The target is an ABM domain-containing protein from Shewanella.

Target sequence: MDQQGVFITAEIHIKDEVPLAQGIAAVRQFCVDMNSEPGCSLAMALQNKTNPKQFVFWERYNDQAAFDAHFAADHTQAFIKSALTDLKQAFDYQLLTTEG

Starting minibinder sequence: SDIIDAVRFYIQEYLLRKGLPSSRALPVAELFEEIAERELGVEIDNPTLDSIEEVIESFARELLRRREEFGVSAATVRELRTGLLAFVRDYYEN

Predicted starting complex, target first:
Amino acid sequence: MDQQGVFITAEIHIKDEVPLAQGIAAVRQFCVDMNSEPGCSLAMALQNKTNPKQFVFWERYNDQAAFDAHFAADHTQAFIKSALTDLKQAFDYQLLTTEG
Amino acid sequence: SDIIDAVRFYIQEYLLRKGLPSSRALPVAELFEEIAERELGVEIDNPTLDSIEEVIESFARELLRRREEFGVSAATVRELRTGLLAFVRDYYEN
Repeated sequence: MDQQGVFITAEIHIKDEVPLAQGIAAVRQFCVDMNSEPGCSLAMALQNKTNPKQFVFWERYNDQAAFDAHFAADHTQAFIKSALTDLKQAFDYQLLTTEG
Repeated sequence: SDIIDAVRFYIQEYLLRKGLPSSRALPVAELFEEIAERELGVEIDNPTLDSIEEVIESFARELLRRREEFGVSAATVRELRTGLLAFVRDYYEN
């Protein structure tokens, strides 16, 4: 059951005009909010070491219904509406299982 | 403007949920911005709710007409239109 979750990576950049500290605070808070979702089992924001406004989010949702709930969540909609960041790329994945 | 950027983000995230990869979703978000630029002109910097809703309607019609080019279904276009209208209405209320 847990191995079948919905796995997402999202490359998100803080906009050039947004002060770095403001953008980091928003990304950090969004990550906290995602981890508060009952259906989100993993949300990590990885900051690029040489381009500090660039992040990759690593996310896992228990199932598609949990991922749908994530998109509909007030904190997700608020993050989008804030317009502090741009979504550059996003991909979904299946878990590559290992045998034995 | 902030609302145009937010709508572009919404479009890309929504289409990811529908199974469209980012390389296919980005042109759809760019279509929205192109239509917004054409219809709003200088108002694009601070659109009214009414003007943004008109852009969304124009965008939905254009996307529907070109749906095979963008790889989206008619149902997806209708759902996206409805979601965008609700999203911008909430944006302007809050």

All structures here, and the effect of every substitution, were predicted by computer rather than measured.

## Step 1: Y10->K

Y10->K in the binder likely made it a far poorer binder than its parent, the starting design. Y10, on helix 1, had rested against the target's F71, and with lysine there the complex could not be modelled with confidence. A flexible, charged chain is presumably a poor stand-in for a ring beside an aromatic partner. The parent was kept.

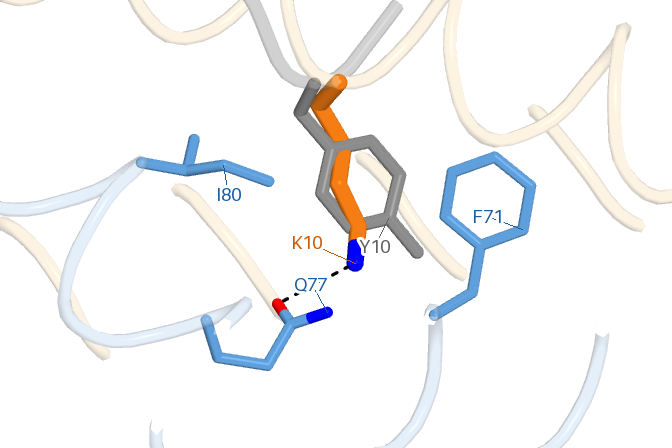
Y10->K, with the old side chain in gray, the new one in orange, and target residues F71, Q77 and I80 in blue. Each close-up shows one of several predicted models, with close polar atoms joined by dashes; the text counts only contacts that most of the models share.

## Step 2: F87->Y

For F87->Y, predicted binding to the target was lower than the parent's. The binder's F87, on helix 4, had lain against target residues I80 and K81, whereas the variant had no reliable placement. Tyrosine adds only a hydroxyl, so this spot may have little tolerance for extra length or polarity. F87 stayed.

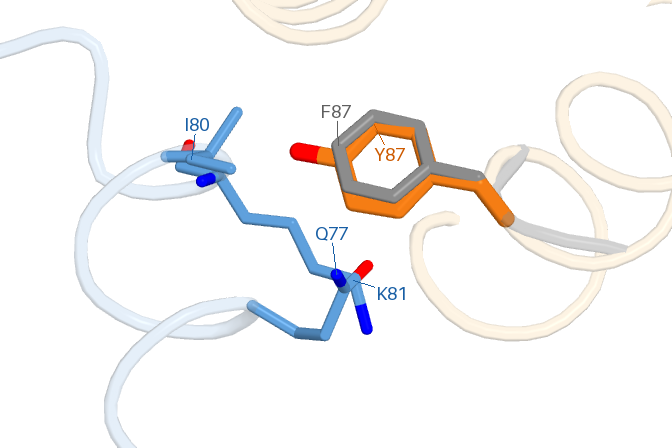
F87->Y laid onto the parent's pose, near target residues Q77, I80 and K81.

## Step 3: S22->I

The S22->I variant was predicted to bind less avidly than the parent and was dropped. On binder helix 2, S22 had touched the target's Q89 and hydrogen-bonded to the backbone of its A90. The variant's position on the target was uncertain, but isoleucine has no hydroxyl to offer a strand backbone, and its branched bulk may also have been hard to fit.

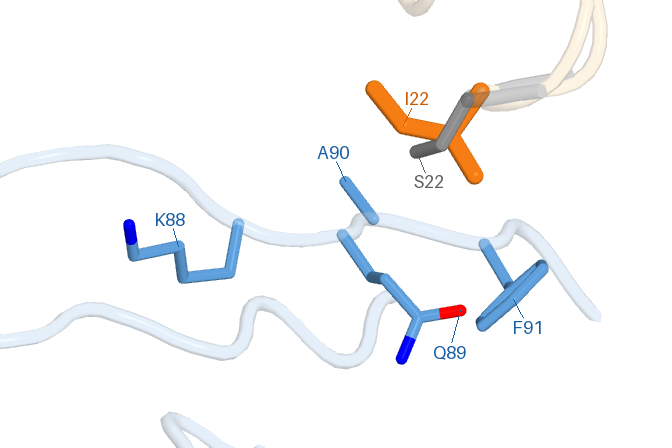
S22->I overlaid on the parent's pose, beside target residues K88, Q89, A90 and F91.

## Step 4: R17->Y

Next came R17->Y, whose modelled binding was on par with that of the parent. R17, on binder helix 1, had leaned on the target's F67, D68 and F71 and formed a salt bridge with D68. Tyrosine still met D68 and F71 and made a backbone hydrogen bond to the target's Q64, while the binder's L16 lost touch with target F91. The ring and the new bond may have offset the losses, suggesting that the salt bridge was replaceable. With no gain, R17 was retained.

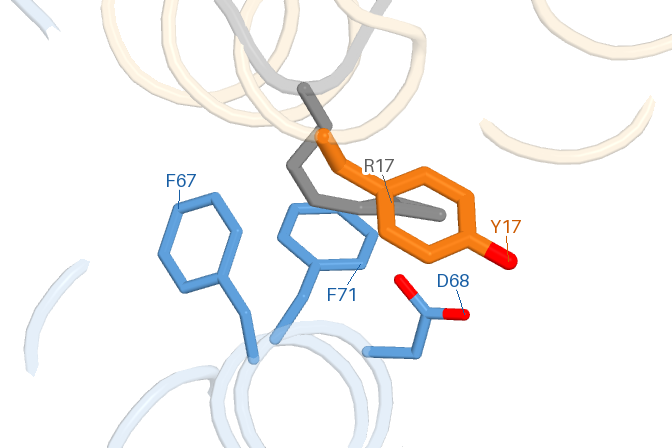
R17->Y with target residues F67, D68 and F71.

## Step 5: Y10->A

Putting Y10->A into the binder likely left it far poorer than the parent. Alanine removed the helix 1 ring that had met the target's F71, and no dependable bound arrangement emerged. Since alanine brings neither charge nor bulk, the simplest reading of this and the lysine result is that the tyrosine itself was missed. The substitution was discarded.

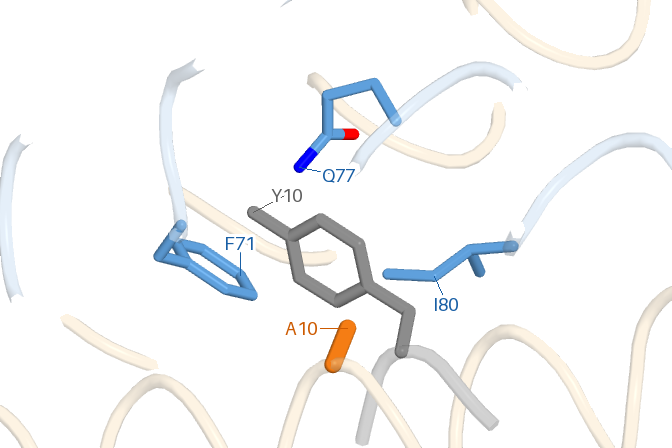
Y10->A near target residues F71, Q77 and I80.

## Step 6: A6->E

With A6->E, computed binding was far lower, and the parent stood. The small methyl group of A6, on binder helix 1, had sat against the target's I80. The model could not settle on how the variant would dock. Glutamate probably asked too much of that space, placing a longer, charged group against a nonpolar side chain.

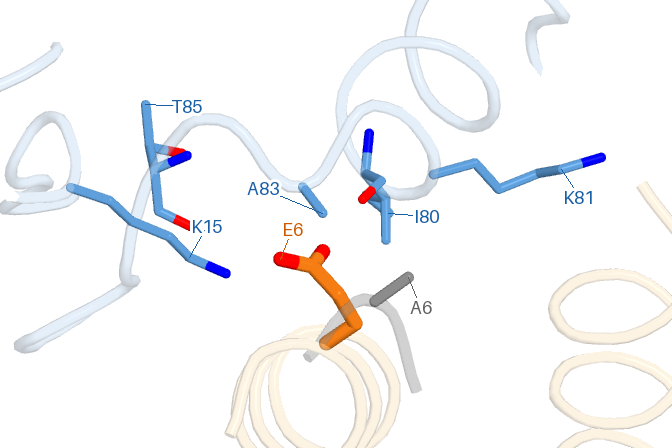
A6->E among target residues K15, I80, K81, A83 and T85.

## Step 7: F87->D

The F87->D variant was expected to bind far less avidly than the parent and was set aside. It lost the helix 4 ring that had covered the target's I80 and K81, and it gave no trustworthy complex. An acid near a lysine can look attractive, but much of a lysine side chain is hydrocarbon. Nonpolar contact with that stem and with I80 seems to have mattered more than a possible charge pair.

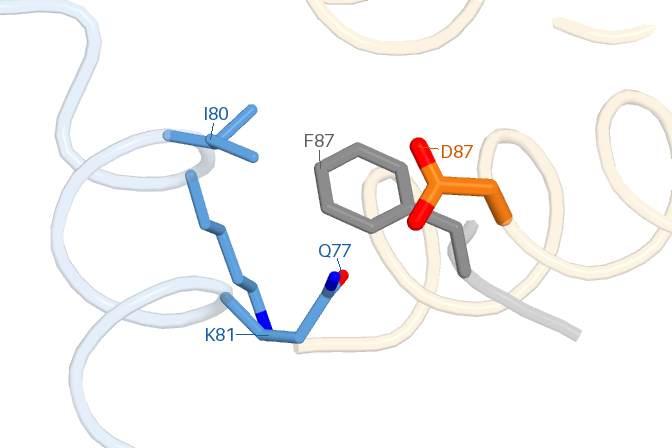
F87->D beside target residues Q77, I80 and K81.

## Step 8: R17->W

In the case of R17->W, predicted binding was weaker than the parent's. The binder's arginine had spanned target residues F67, D68 and F71, but the tryptophan variant was placed too uncertainly to compare contacts. Tyrosine had been tolerated here, so lost charge alone is an unlikely explanation. The larger, rigid indole may have fitted badly against the target helix. R17 remained.

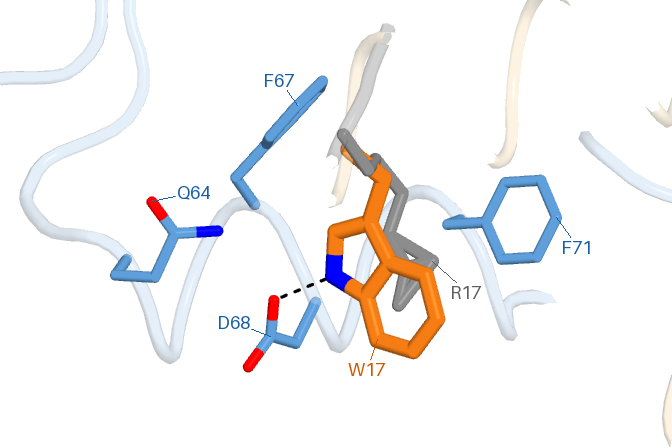
R17->W with target residues Q64, F67, D68 and F71.

## Step 9: Y14->F

Y14->F likely gave a far better binder than the parent, and this variant became the new parent. Position 14, on binder helix 1, touched the target's F71 both before and after, so its contacts do not explain the gain. One possibility is that the tyrosine hydroxyl was held somewhere unfavorable, either crowded or shielded from water without a partner.

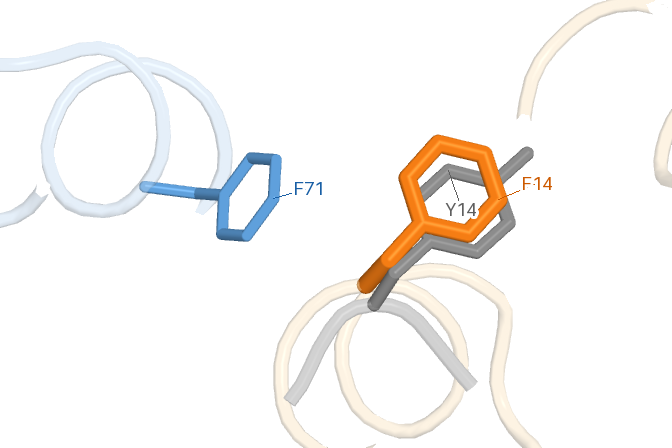
Y14->F next to the target's F71.

## Step 10: R17->S

For R17->S, modelled binding fell below that of the new parent. There, the binder's R17 had contacted target F71, paired with D68 and made a backbone hydrogen bond to Q64. Serine kept the backbone bond and touched F67 and F71, but no longer reached D68.

Elsewhere, the binder's Q12 and E13 lost their contacts with target L87, and its L16 traded contact with target A90 for a backbone hydrogen bond to Q64. Arginine and tyrosine both reached D68, so serine may simply have been too short to hold this end of helix 1 in place. It was not carried forward.

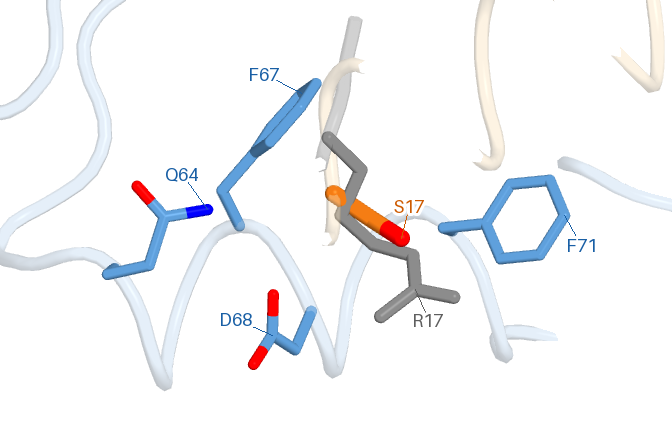
R17->S near target residues Q64, F67, D68 and F71.

## Step 11: D90->S

The D90->S variant was predicted to bind far less avidly than the parent. D90, on binder helix 4, had sat against the target's K81 in a salt bridge, which a neutral serine cannot form. No convincing docked structure was obtained, so it is only an inference that this charge pair helped anchor helix 4. D90 was kept.

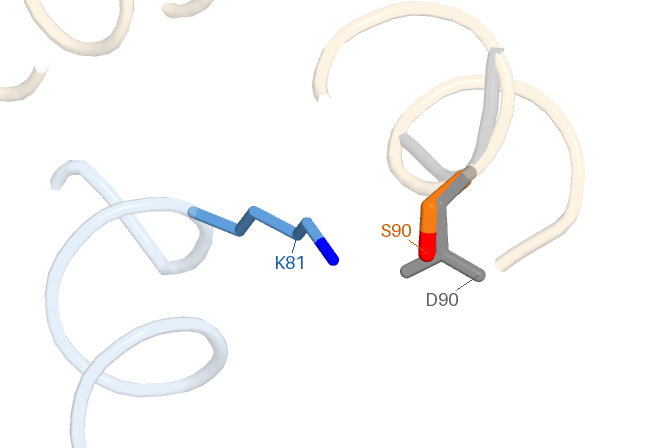
D90->S superimposed on the parent's pose, with the target's K81.

## Step 12: D2->E

The next substitution was D2->E, and its computed binding was far weaker than the parent's. At the start of binder helix 1, D2 had touched the target's A83 and formed a salt bridge with its K15. Glutamate kept the A83 contact but lost the bridge. The charge was unchanged, so the extra methylene probably carried the carboxylate out of position. The parent kept its aspartate.

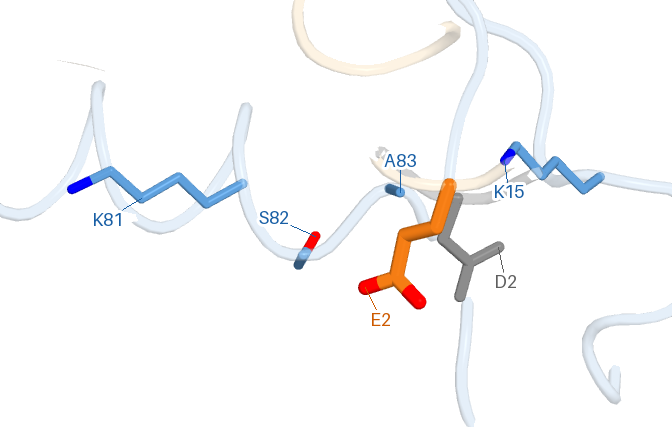
D2->E with target residues K15, K81, S82 and A83.

## Step 13: F14->E

F14->E likely left the binder on par with the parent, and F14 was retained. Glutamate lay against the target's F71, as phenylalanine had. This puts step 9 in a different light: if a charged residue did about as well, greater hydrophobicity hardly accounts for that gain. Removing something unfavorable about tyrosine fits both results better.

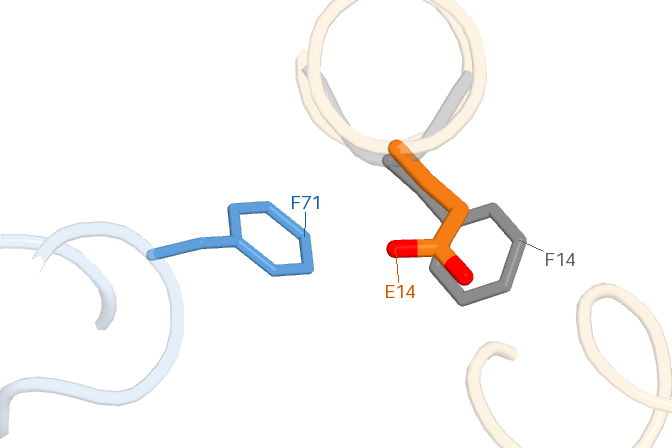
F14->E beside the target's F71.

## Step 14: L16->F

With L16->F, predicted binding was far higher, and the variant took over as parent. L16, on binder helix 1, had contacted the target's I8, F67 and A90. Phenylalanine held on to these and extended to F91 and D92, although the binder's E13 lost contact with target L87. The broad ring appears to have filled this largely nonpolar patch, formed by the target's strands and a helix, more completely than leucine.

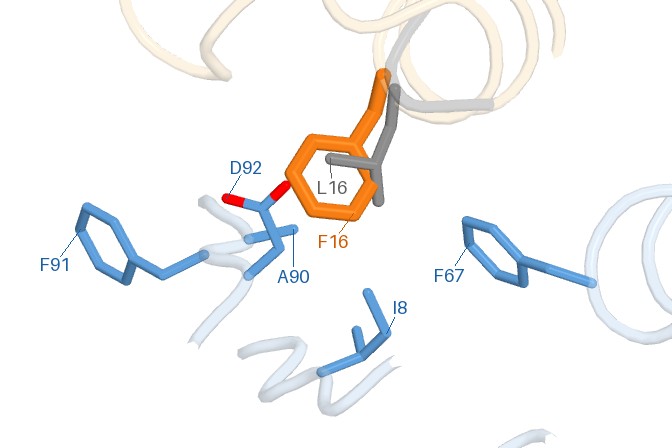
L16->F among target residues I8, F67, A90, F91 and D92.

## Step 15: F16->H

The F16->H variant was expected to bind far less avidly than its parent. Histidine still met the target's I8, A90 and D92, but let go of F67 and F91, and the binder's S22 stopped resting on target A90. A flat ring was apparently not enough. Histidine is smaller and more polar than phenylalanine, which would suit those aromatic neighbors less well. F16 stayed.

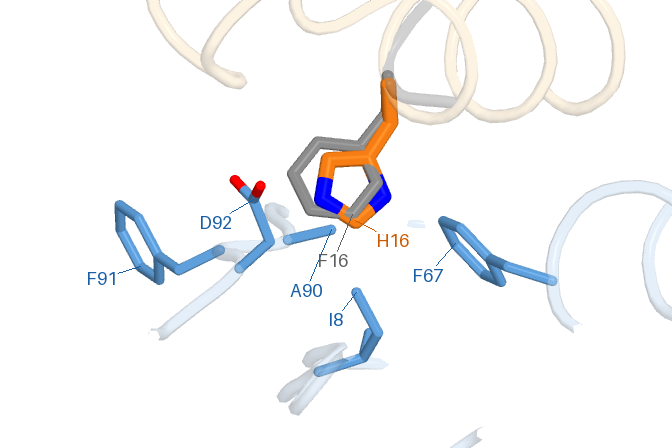
F16->H with target residues I8, F67, A90, F91 and D92.

## Step 16: E13->A

When E13->A was assessed, its modelled binding was stronger than the parent's, and it was carried forward. Both residues touched the target's F71 from binder helix 1, but with alanine in place the binder's F9 also reached target I12. Removing a carboxylate from nonpolar surroundings may have spared the cost of stripping away its water and let the helix settle more comfortably.

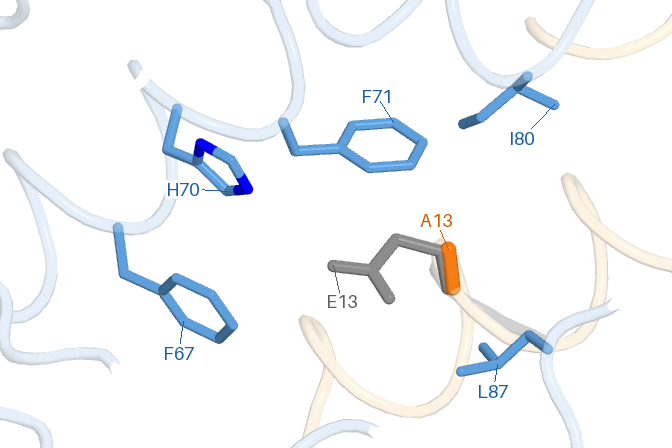
E13->A amid target residues F67, H70, F71, I80 and L87.

## Step 17: F87->Y

F87->Y, now in a parent carrying A13, F14 and F16, likely made a far poorer binder. Tyrosine stayed against the target's K81 and hydrogen-bonded to its backbone, but lost phenylalanine's contact with I80. The binder's D2 also no longer sat close to the like-charged target E17. Neither apparent benefit was enough, which, together with steps 2 and 7, suggests that nonpolar contact with I80 was this position's main job. The parent was unchanged.

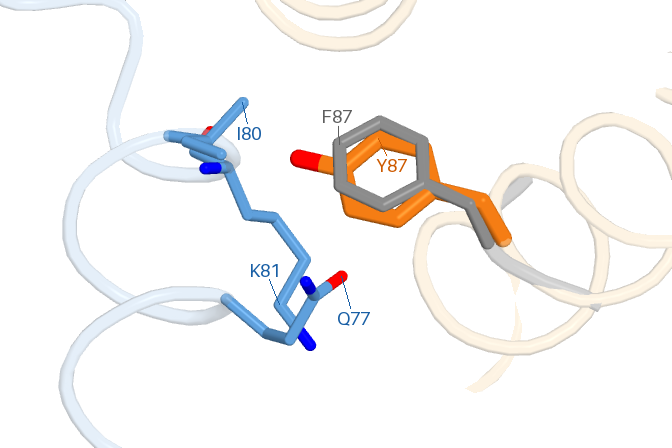
F87->Y near target residues Q77, I80 and K81.

## Step 18: A13->L

For A13->L, computed binding held steady, so alanine remained. Leucine at this binder position touched the target's F71 just as alanine had, and found no new partners. Since a larger side chain could be accommodated, glutamate's drawback was more plausibly its charge than its size.

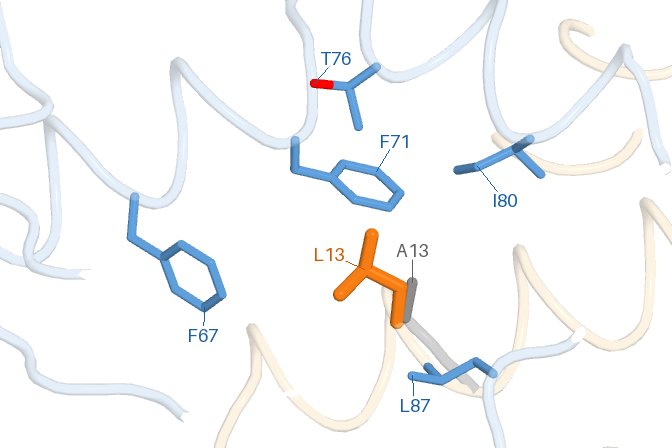
A13->L with target residues F67, F71, T76, I80 and L87.

## Step 19: Y10->V

The Y10->V variant was predicted to bind far less avidly than the parent and was not kept. Valine contacted the target's I80 instead of F71. The binder's A6 also picked up I80, while its F9 lost target F79. With lysine, alanine and valine all faring badly, position 10 seems to have needed a large ring that reached F71, and a small hydrophobic group could not replace it.

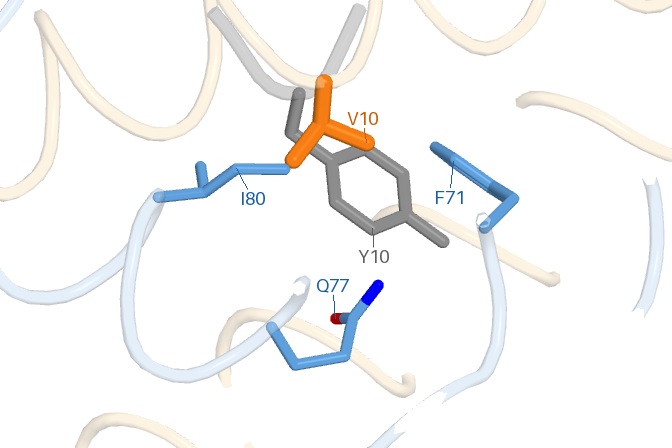
Y10->V beside target residues F71, Q77 and I80.

## The resulting design

The best design came from step 16 and combined Y14->F, L16->F and E13->A. It was predicted to bind far better than the starting design, with a confidently modelled interface.

Final sequence: SDIIDAVRFYIQAFLFRKGLPSSRALPVAELFEEIAERELGVEIDNPTLDSIEEVIESFARELLRRREEFGVSAATVRELRTGLLAFVRDYYEN

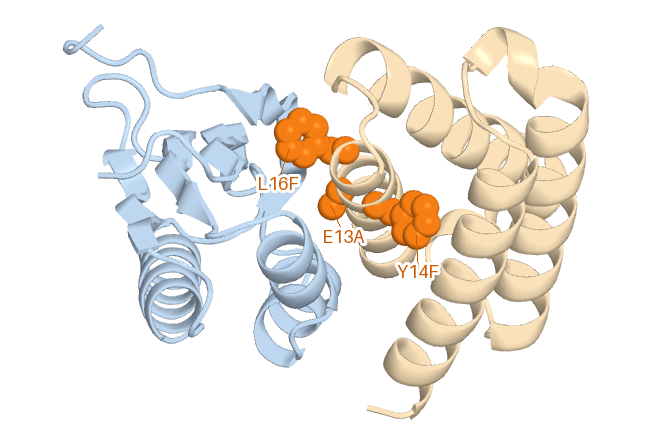
The whole final complex, with the target in pale blue, the binder in pale orange, and side chains that differ from the start as orange spheres.

## What this target wants

The predictions favor a mostly nonpolar face on binder helix 1. That means F9 against the target's I12, F79, I80 and L87, tyrosine at position 10 against its F71, and phenylalanine at 16 in the patch around its I8, F67 and F91. Binder position 13 did best uncharged, as alanine or leucine, and 14 preferred phenylalanine or glutamate to tyrosine. At 17, arginine or tyrosine reaching target D68 outperformed both serine and tryptophan. On helix 4, position 87 favored phenylalanine against the target's I80 and K81.

Around that core, the models favor well-placed polar groups: binder D2 paired with target K15, D90 with target K81, and S22 bonded to the backbone of target A90. The binder's D5, Q12 and Y91 also made contacts but, like F9, were never varied.

The predictions argue against acids at binder positions 6, 13 and 87, against losing the ring at 10, and against histidine at 16. They also counsel caution with seemingly conservative swaps, since an extra methylene at 2 or a hydroxyl at 87 could sharply lower predicted binding.